Antibody substitutions against a Psychrosphaera helix-turn-helix regulator

An arginine near the end of a helix stood out in this site on a helix-turn-helix transcriptional regulator from Psychrosphaera. The starting antibody Fv surrounded it with light-chain loops, while the heavy chain met acidic and hydrophobic residues nearby. All structures and outcomes here were computed, and real binding may differ.

Target: MMLLINPDHLSKREKEVYSHIIQGRSQKEIADKLYICIRTVKFHCGNIYQKLKVKNKIDLIKQINLMEQSDIKQIRIAESGPKFR

Starting antibody: VH: DVQLQESGPSLVKPSQTLSLTCSVTGDSVSSNLWSWIRKFPGNRLEYMGYVNELLRSKYNPSLKSRISITRDTSKNQYYLDLNSVTTEDTATYYCANGGLVYWGQGTLVTVSA VL: DIVLTQSPATLSVTPGNSVSLSCRASQSVDKYLHWYQQKSHESPRLLIKYASELVSGIPSRFSGSGSGTDFTLSINSVETEDFGMYFCQQMESLPLTFGGGTKLEIK

Co-folded model of the target and the binder:
């Protein structure tokens, strides 16, 4: 199954910003926590959205919510099924 | 064949951070959910949490303020960090896949002054 | 959290006899209840998935039954290799939870 979002291609810094975005933090909160200016946070957010092929934060959260509805199902499938590629 | 191996210190002092590594072979760490479980003295098992394919982690509420689970695709590893440990965190720590079918052999971590 | 209560805590049995181990859930887990064996110094080993599905490679003397809140693991004609801890575990909802375990020991 191909994921709609693949965060593995994000840089180290982009992954740090991404983790705060998906925790629901504002750009100001992210800037404060990472000791960078809000303009730098906005730059990273733009790169994240481009690399993940989502339009904006709302679109990202929508895609995450859709995919996470399947976490418990994926956990069950990994236990019950043969490996499949 | 999927194989998992825990590594890290066996002794940690109170108030420090417990840091463990799980090395995965036979599967890519990026393609599944990966879990940590611990067993306390007295045989009580506790599911600690997982990291998913979106790099989002979900934690047992009992631990959420102290726990971090992350992964590194380039090393095919994932990690447990447990902050501010006390003697109550002494346990055998296991890594396992999301379905809890494949387990590491476990590593005993003792928290003692 | 879904609480799984296993009984008895300890079960003493003479090899060759049959036993049943109980797991009760605090709310319905449907069929998403699994059984593990853990021997001394080993990792947990999955025996039964989805309440009653025997895992490939597990001896047929093991069986599981139940759904909803009441579950049973049965071992027909216990062998000496079967002694150890047995845990139930639910996959109905997160966080995943385990029962407190039943120790199977020689009588």
């Amino acid at each position: 199954m191909m994921l709609l979002i693949n965060p593995d291609h994000l840089s180290k810094r982009e992954k740090e910003v991404y983790s705060h975005i998906i925790q629901g933090r504002s750009q100001k909160e992210i800037a404060d926590k990472l000791y960078i200016c809000i303009r730098t946070v906005k730059f990273h957010c733009g790169n994240i959205y481009q690399k993940l092929k989502v339009k904006n934060k709302i679109d990202l959260i929508k895609q995450i919510n859709l995919m996470e509805q399947s976490d418990i199902k994926q956990i069950r499938i990994a236990e019950s099924g043969p490996k499949f590629r | 064949d999927v194989q998992l191996q825990e590594s890290g210190p066996s002794l940690v002092k109170p108030s420090q951070t417990l840091s463990l590594t799980c090395s995965v072979t036979g599967d890519s760490v990026s393609s599944n959910l990966w879990s940590w479980i611990r067993k306390f003295p007295g045989n009580r098992l506790e599911y600690m949490g997982y990291v998913n394919e979106l790099l989002r982690s979900k934690y047992n509420p009992s631990l959420k303020s102290r726990i971090s689970i992350t992964r590194d695709t380039s090393k095919n590893q994932y990690y447990l960090d447990l902050n501010s440990v006390t003697t109550e965190d002494t346990a055998t720590y296991y890594c396992a896949n999301g379905g809890l079918v494949y387990w590491g052999q476990g590593t005993l971590v003792t928290v003692s002054a | 959290d879904i609480v799984l209560t296993q009984s008895p805590a300890t079960l003493s049995v003479t090899p060759g006899n049959s036993v049943s181990l109980s797991c009760r859930a605090s709310q319905s887990v449907d069929k998403y209840l699994h059984w593990y064996q853990q021997k001394s110094h080993e990792s947990p080993r999955l025996l039964i998935k989805y309440a009653s599905e025997l895992v490939s490679g597990i001896p047929s003397r093991f069986s599981g039954s139940g759904s909803g809140t009441d579950f049973t693991l049965s071992i027909n004609s216990v062998e000496t290799e079967d002694f150890g801890m047995y845990f139930c575990q639910q996959m109905e909802s997160l966080p995943l939870t385990f029962g407190g375990g039943t120790k199977l020991e020689i009588k």

Numbering runs sequentially along each chain, without an antibody scheme. Each variant was made from, and compared with, the template: the best design so far.

1. The thing to know about heavy-chain E53R is that it strengthened the predicted interaction. This CDR-H2 residue still rested against target Leu3 and added a hydrogen bond to target Gln74. A positive charge may also have suited the acidic surroundings better. The variant became the template.

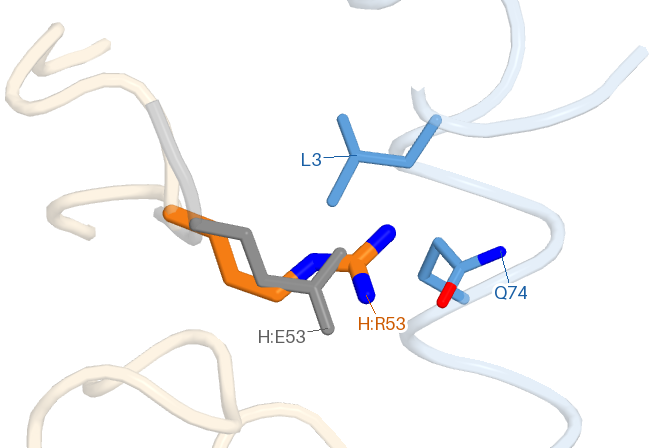
Heavy-chain E53R, with the old side chain in gray, the new one in orange, and target Leu3 and Gln74 in blue. Here and below, any dashes link polar atoms that lie close in one sampled model; the text counts only contacts that most of the models share.

2. As for heavy-chain N52F, the antibody ended up binding far worse in the prediction. Asn52 in CDR-H2 had hydrogen-bonded to target Glu68 and Asp71, whereas the variant could not be placed reliably. Phenylalanine cannot make those bonds, and its ring may have lacked room in this template. Asn52 stayed.

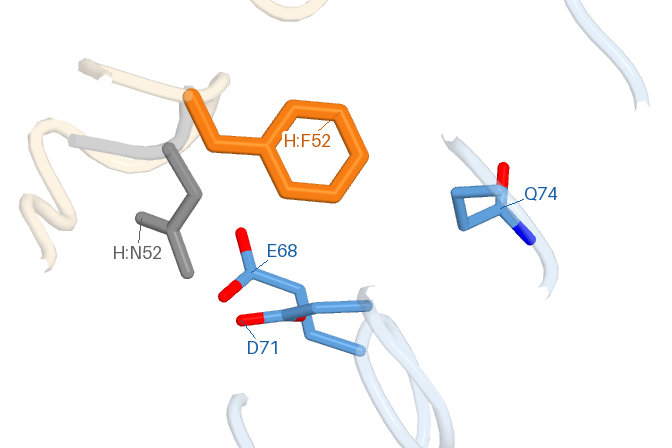
Heavy-chain N52F beside target Glu68, Asp71 and Gln74.

3. For light-chain Y50R+S93Y, the computed binding outlook was negative. Tyr50 in CDR-L2 had hydrogen-bonded to the backbone of target Arg76, but arginine only grazed that stretch, perhaps repelled by the like charge. Position 93 in CDR-L3 lost its faint contact with target Ile72. Either substitution could have been responsible, and neither was kept.

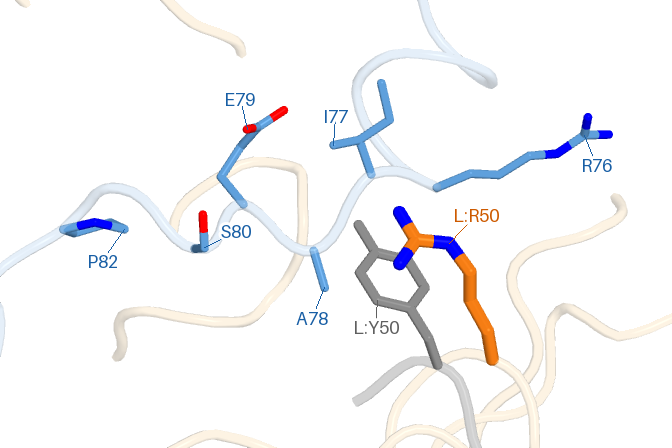
Light-chain Y50R near target Arg76, Ile77 and Ala78.

4. Our model suggested that heavy-chain L55N + light-chain L96I hindered recognition of the target. Leu55 in CDR-H2 had lain against target Pro7 and Tyr18, while asparagine hydrogen-bonded to target Ser19, possibly a poor trade for hydrophobic packing. Light-chain position 96 made only marginal contact either way. The template was unchanged.

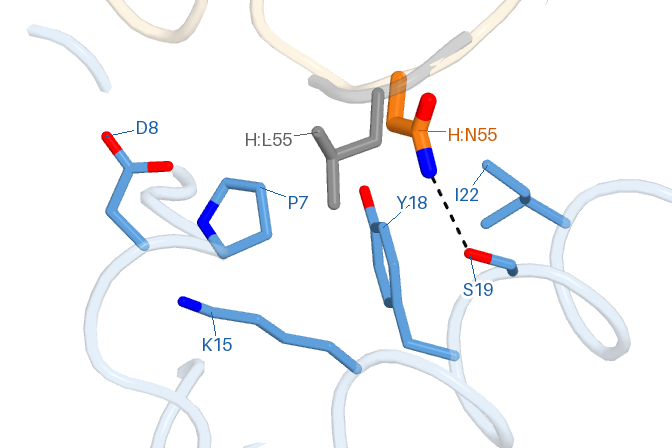
Heavy-chain L55N with target Pro7, Tyr18 and Ser19.

5. Following heavy-chain Y50A + light-chain L94S, the antibody was expected to bind less tightly. Heavy-chain Tyr50 had packed against and hydrogen-bonded to target Asp71, and light-chain Leu94 had leaned on target Ile72. Neither smaller replacement held a contact, probably for lack of reach. The antibody shifted, and heavy-chain Asn52 also lost its bond to Asp71. Both substitutions were dropped.

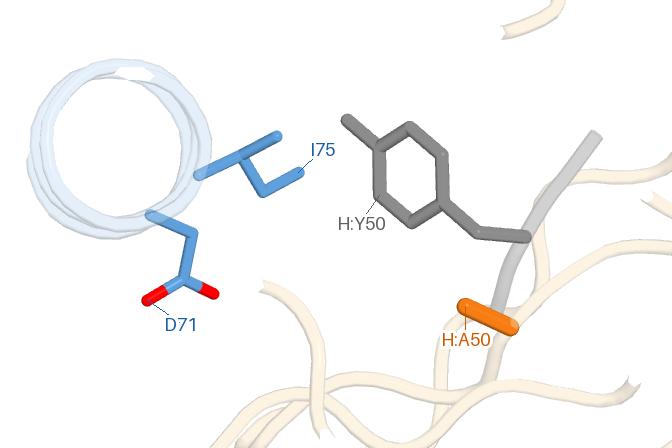
Heavy-chain Y50A beside target Asp71 and Ile75.

6. The thing to know about heavy-chain L54S + light-chain M91S is that the pair strengthened the modelled interaction. Heavy-chain Ser54 gave up packing against target Ile5 and Met67, but still met Ile64 and bonded through its own backbone to Tyr18. Light-chain Ser91 stayed against target Ile75 and Arg76, and its hydroxyl, which methionine lacks, bonded to their backbone. The antibody repositioned, and heavy-chain Asn32 gained bonds to target Gln74 and Ser80. Both serines entered the template, their separate contributions unresolved by this variant.

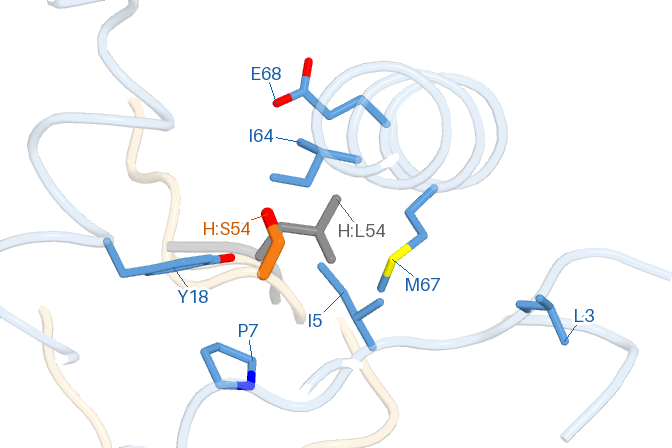
Heavy-chain L54S among target Ile5, Tyr18, Ile64 and Met67.

7. As for light-chain E92R, predicted binding ended up about as before. This CDR-L3 residue exchanged a salt bridge with target Arg76 for a close like charge, although its backbone hydrogen bond survived. A shift that restored contact between heavy-chain Tyr50 and target Asp71 may have compensated. The template kept Glu92.

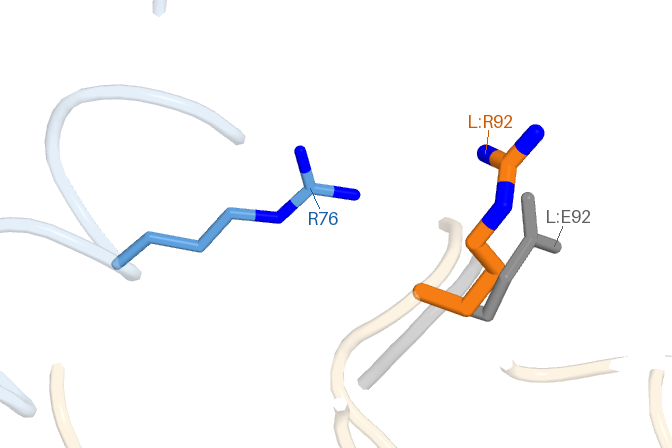
Light-chain E92R at target Arg76, with the old antibody laid onto the new pose.

8. For heavy-chain L33A+N52F, the computed binding outlook was positive. Leu33 in CDR-H1 had covered target Asp71, Gln74 and Ile75, whereas alanine reached only Asp71. Phe52 replaced a hydrogen bond to target Asp71 with packing across Glu68, Asp71 and Ile72. Since N52F alone had fared badly, alanine plausibly made room for the ring, although the template had also acquired two serines since then. Both substitutions were carried forward.

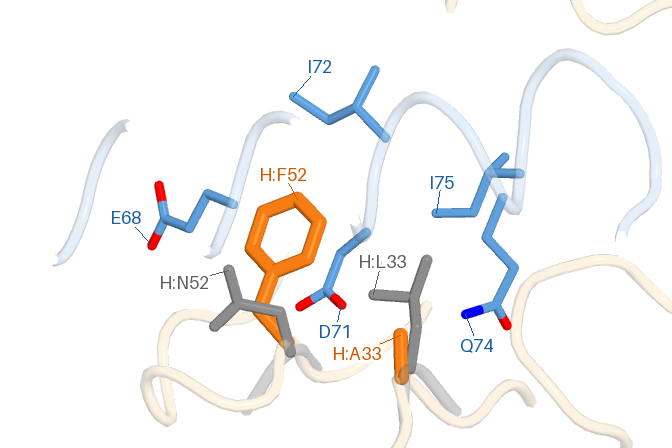
Heavy-chain L33A+N52F against target Glu68, Asp71, Ile72, Gln74 and Ile75.

9. Our model suggested that heavy-chain Y102F + light-chain Y50F had little effect on recognition. Phe102 in CDR-H3 remained against target Ser80 and also reached Phe84. Light-chain Tyr50 by now only brushed target Ile77, and phenylalanine made no lasting contact. Neither hydroxyl seemed important here, and the template stood.

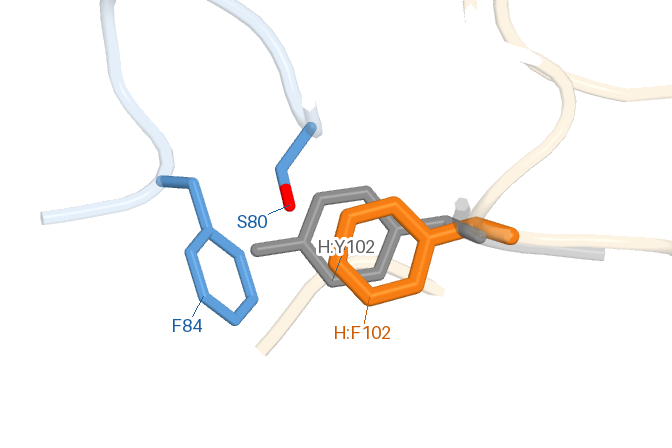
Heavy-chain Y102F with target Ser80 and Phe84.

10. Following light-chain S91M, the antibody was expected to bind far less tightly. Methionine packed against target Ile75 and Arg76 and bonded through its backbone, but serine's side-chain bond to the Arg76 backbone was gone. CDR-H3 also lost contacts with target Glu79 and Ser80. This lone reversion showed that Ser91 mattered, probably by being small and polar, and the serine was retained.

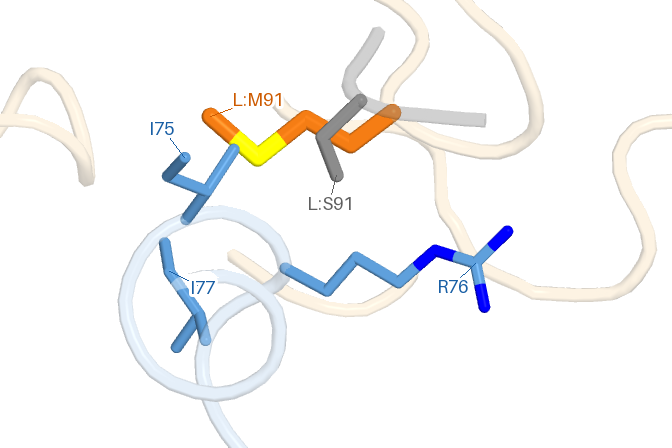
Light-chain S91M beside target Ile75, Arg76 and Ile77.

11. The thing to know about heavy-chain S31I is that it left the predicted interaction essentially alone. Both side chains at this CDR-H1 position merely skimmed target Pro82, so the added hydrophobic surface apparently found little to cover. It was not adopted.

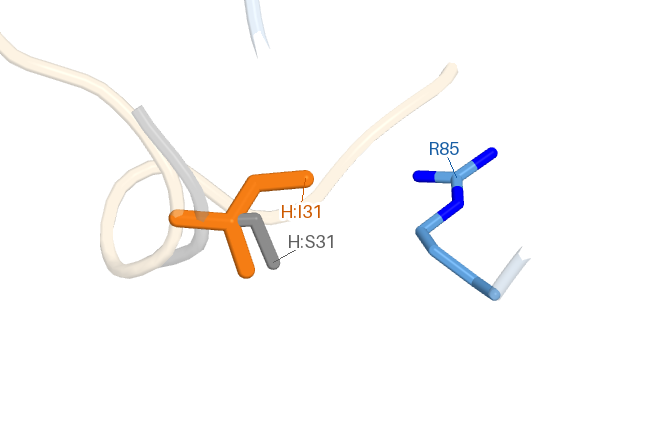
Heavy-chain S31I with target Arg85.

12. As for heavy-chain N32L, the antibody ended up binding about as well in the model. This CDR-H1 residue swapped a hydrogen bond to target Gln74 for packing against Gly81 and Pro82, seemingly an even exchange. The template kept Asn32.

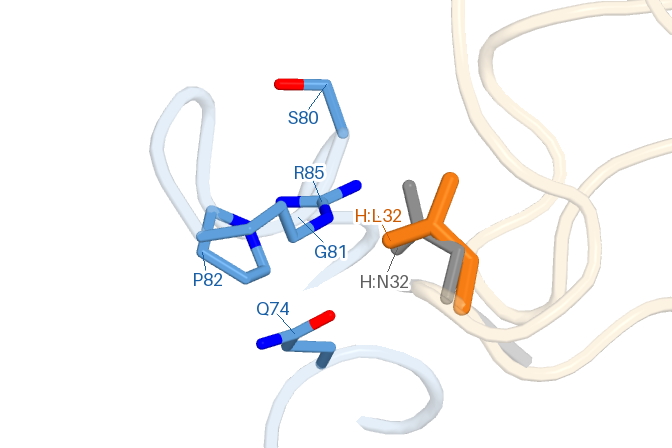
Heavy-chain N32L near target Gln74, Gly81 and Pro82.

13. For light-chain D30E+S91L, the predicted binding outlook was negative. Neither acid at position 30 engaged the target consistently. Leu91 lay against target Arg76 but had no hydroxyl for its backbone, and light-chain His34 lost contacts with target Arg76 and Ile77. Given the methionine result, position 91 was the likelier cause. Neither substitution was kept.

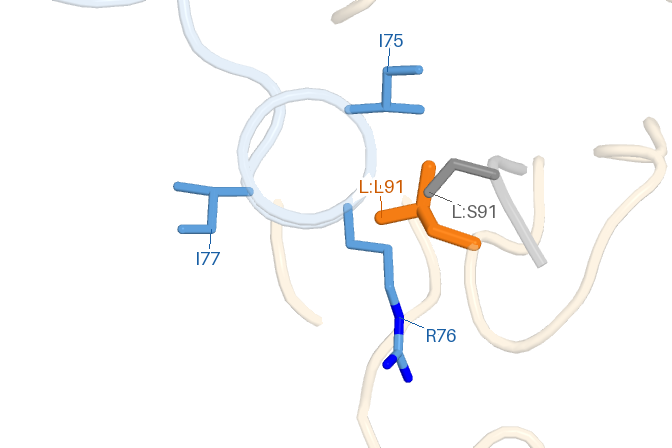
Light-chain S91L beside target Ile75, Arg76 and Ile77.

14. Our model suggested that heavy-chain S54K greatly hindered recognition. Ser54 had nestled against target Ile64 and Glu68, with hydrogen bonds to Glu68 and Tyr18. With lysine, no dependable arrangement emerged. The long side chain may not have fitted, despite the nearby negative charge. Ser54 stayed.

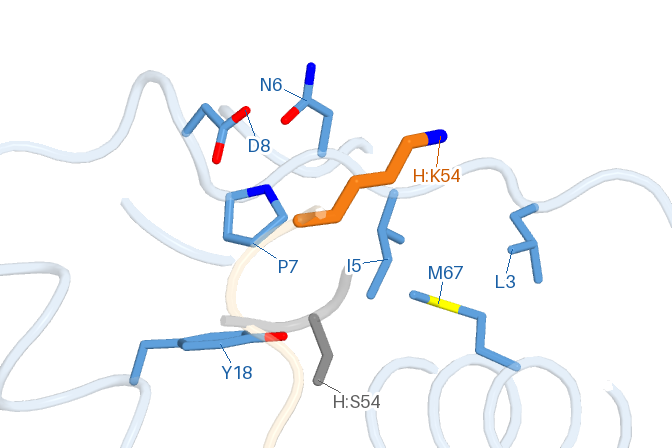
Heavy-chain S54K among target Ile5, Pro7, Tyr18 and Met67.

15. Following heavy-chain G98P+G99S, the antibody was expected to bind less tightly. Pro98, like glycine, scarcely met target Gln74 and Ile75. Ser99 turned glancing contacts into packing against target Ala78 and a bond to the Glu79 backbone. However, heavy-chain Asn97 lost its bonds to the backbone of target Glu79 and Ser80, suggesting that CDR-H3 relied on glycine's flexibility. The template was unchanged.

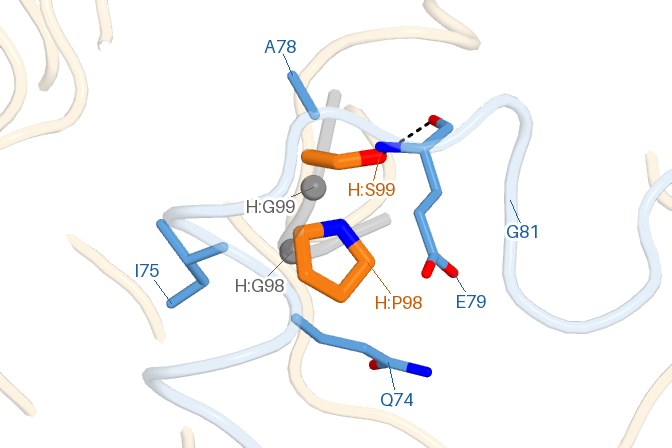
Heavy-chain G98P+G99S with target Gln74, Ile75, Ala78 and Glu79.

The best design was variant 8, carrying heavy-chain L33A+N52F+E53R+L54S and light-chain M91S. It was predicted to bind far better than the starting antibody, with a confidently modelled interface.

Final antibody: VH: DVQLQESGPSLVKPSQTLSLTCSVTGDSVSSNAWSWIRKFPGNRLEYMGYVFRSLRSKYNPSLKSRISITRDTSKNQYYLDLNSVTTEDTATYYCANGGLVYWGQGTLVTVSA VL: DIVLTQSPATLSVTPGNSVSLSCRASQSVDKYLHWYQQKSHESPRLLIKYASELVSGIPSRFSGSGSGTDFTLSINSVETEDFGMYFCQQSESLPLTFGGGTKLEIK

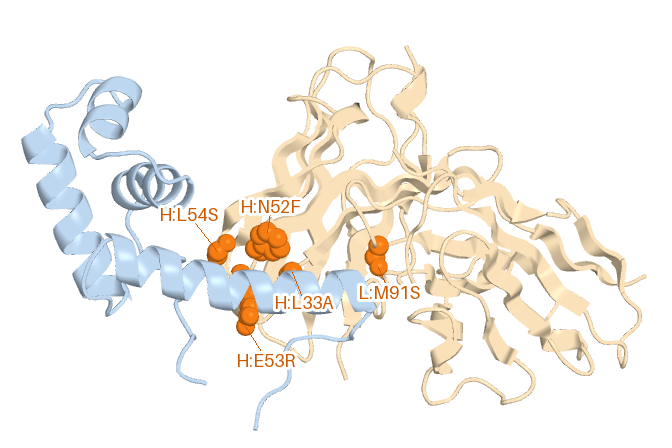
The final complex, with the target in pale blue, the antibody in pale orange and the substituted side chains as orange spheres.

Along the target helix bearing Glu68 and Asp71, the predictions favored an aromatic heavy-chain Phe52 paired with a small Ala33, and heavy-chain Arg53 and Arg56 to meet the acids. They also favored a compact heavy-chain Ser54 beside a hydrophobic Leu55, which covered target Pro7.

Around target Arg76, the clearest preference was for a small hydrogen-bonding side chain at light-chain position 91, while the salt bridge from neighboring Glu92 appeared replaceable. Heavy-chain Asn97 held the target backbone at Glu79 and Ser80.

The predictions argued against bulk at light-chain position 91, lysine at heavy-chain position 54, and a ring at heavy-chain position 52 without accompanying changes. Less certainly, because those substitutions came in pairs, they disfavored arginine at light-chain position 50 and, in the heavy chain, trimming Tyr50, making Leu55 polar or replacing the CDR-H3 glycines.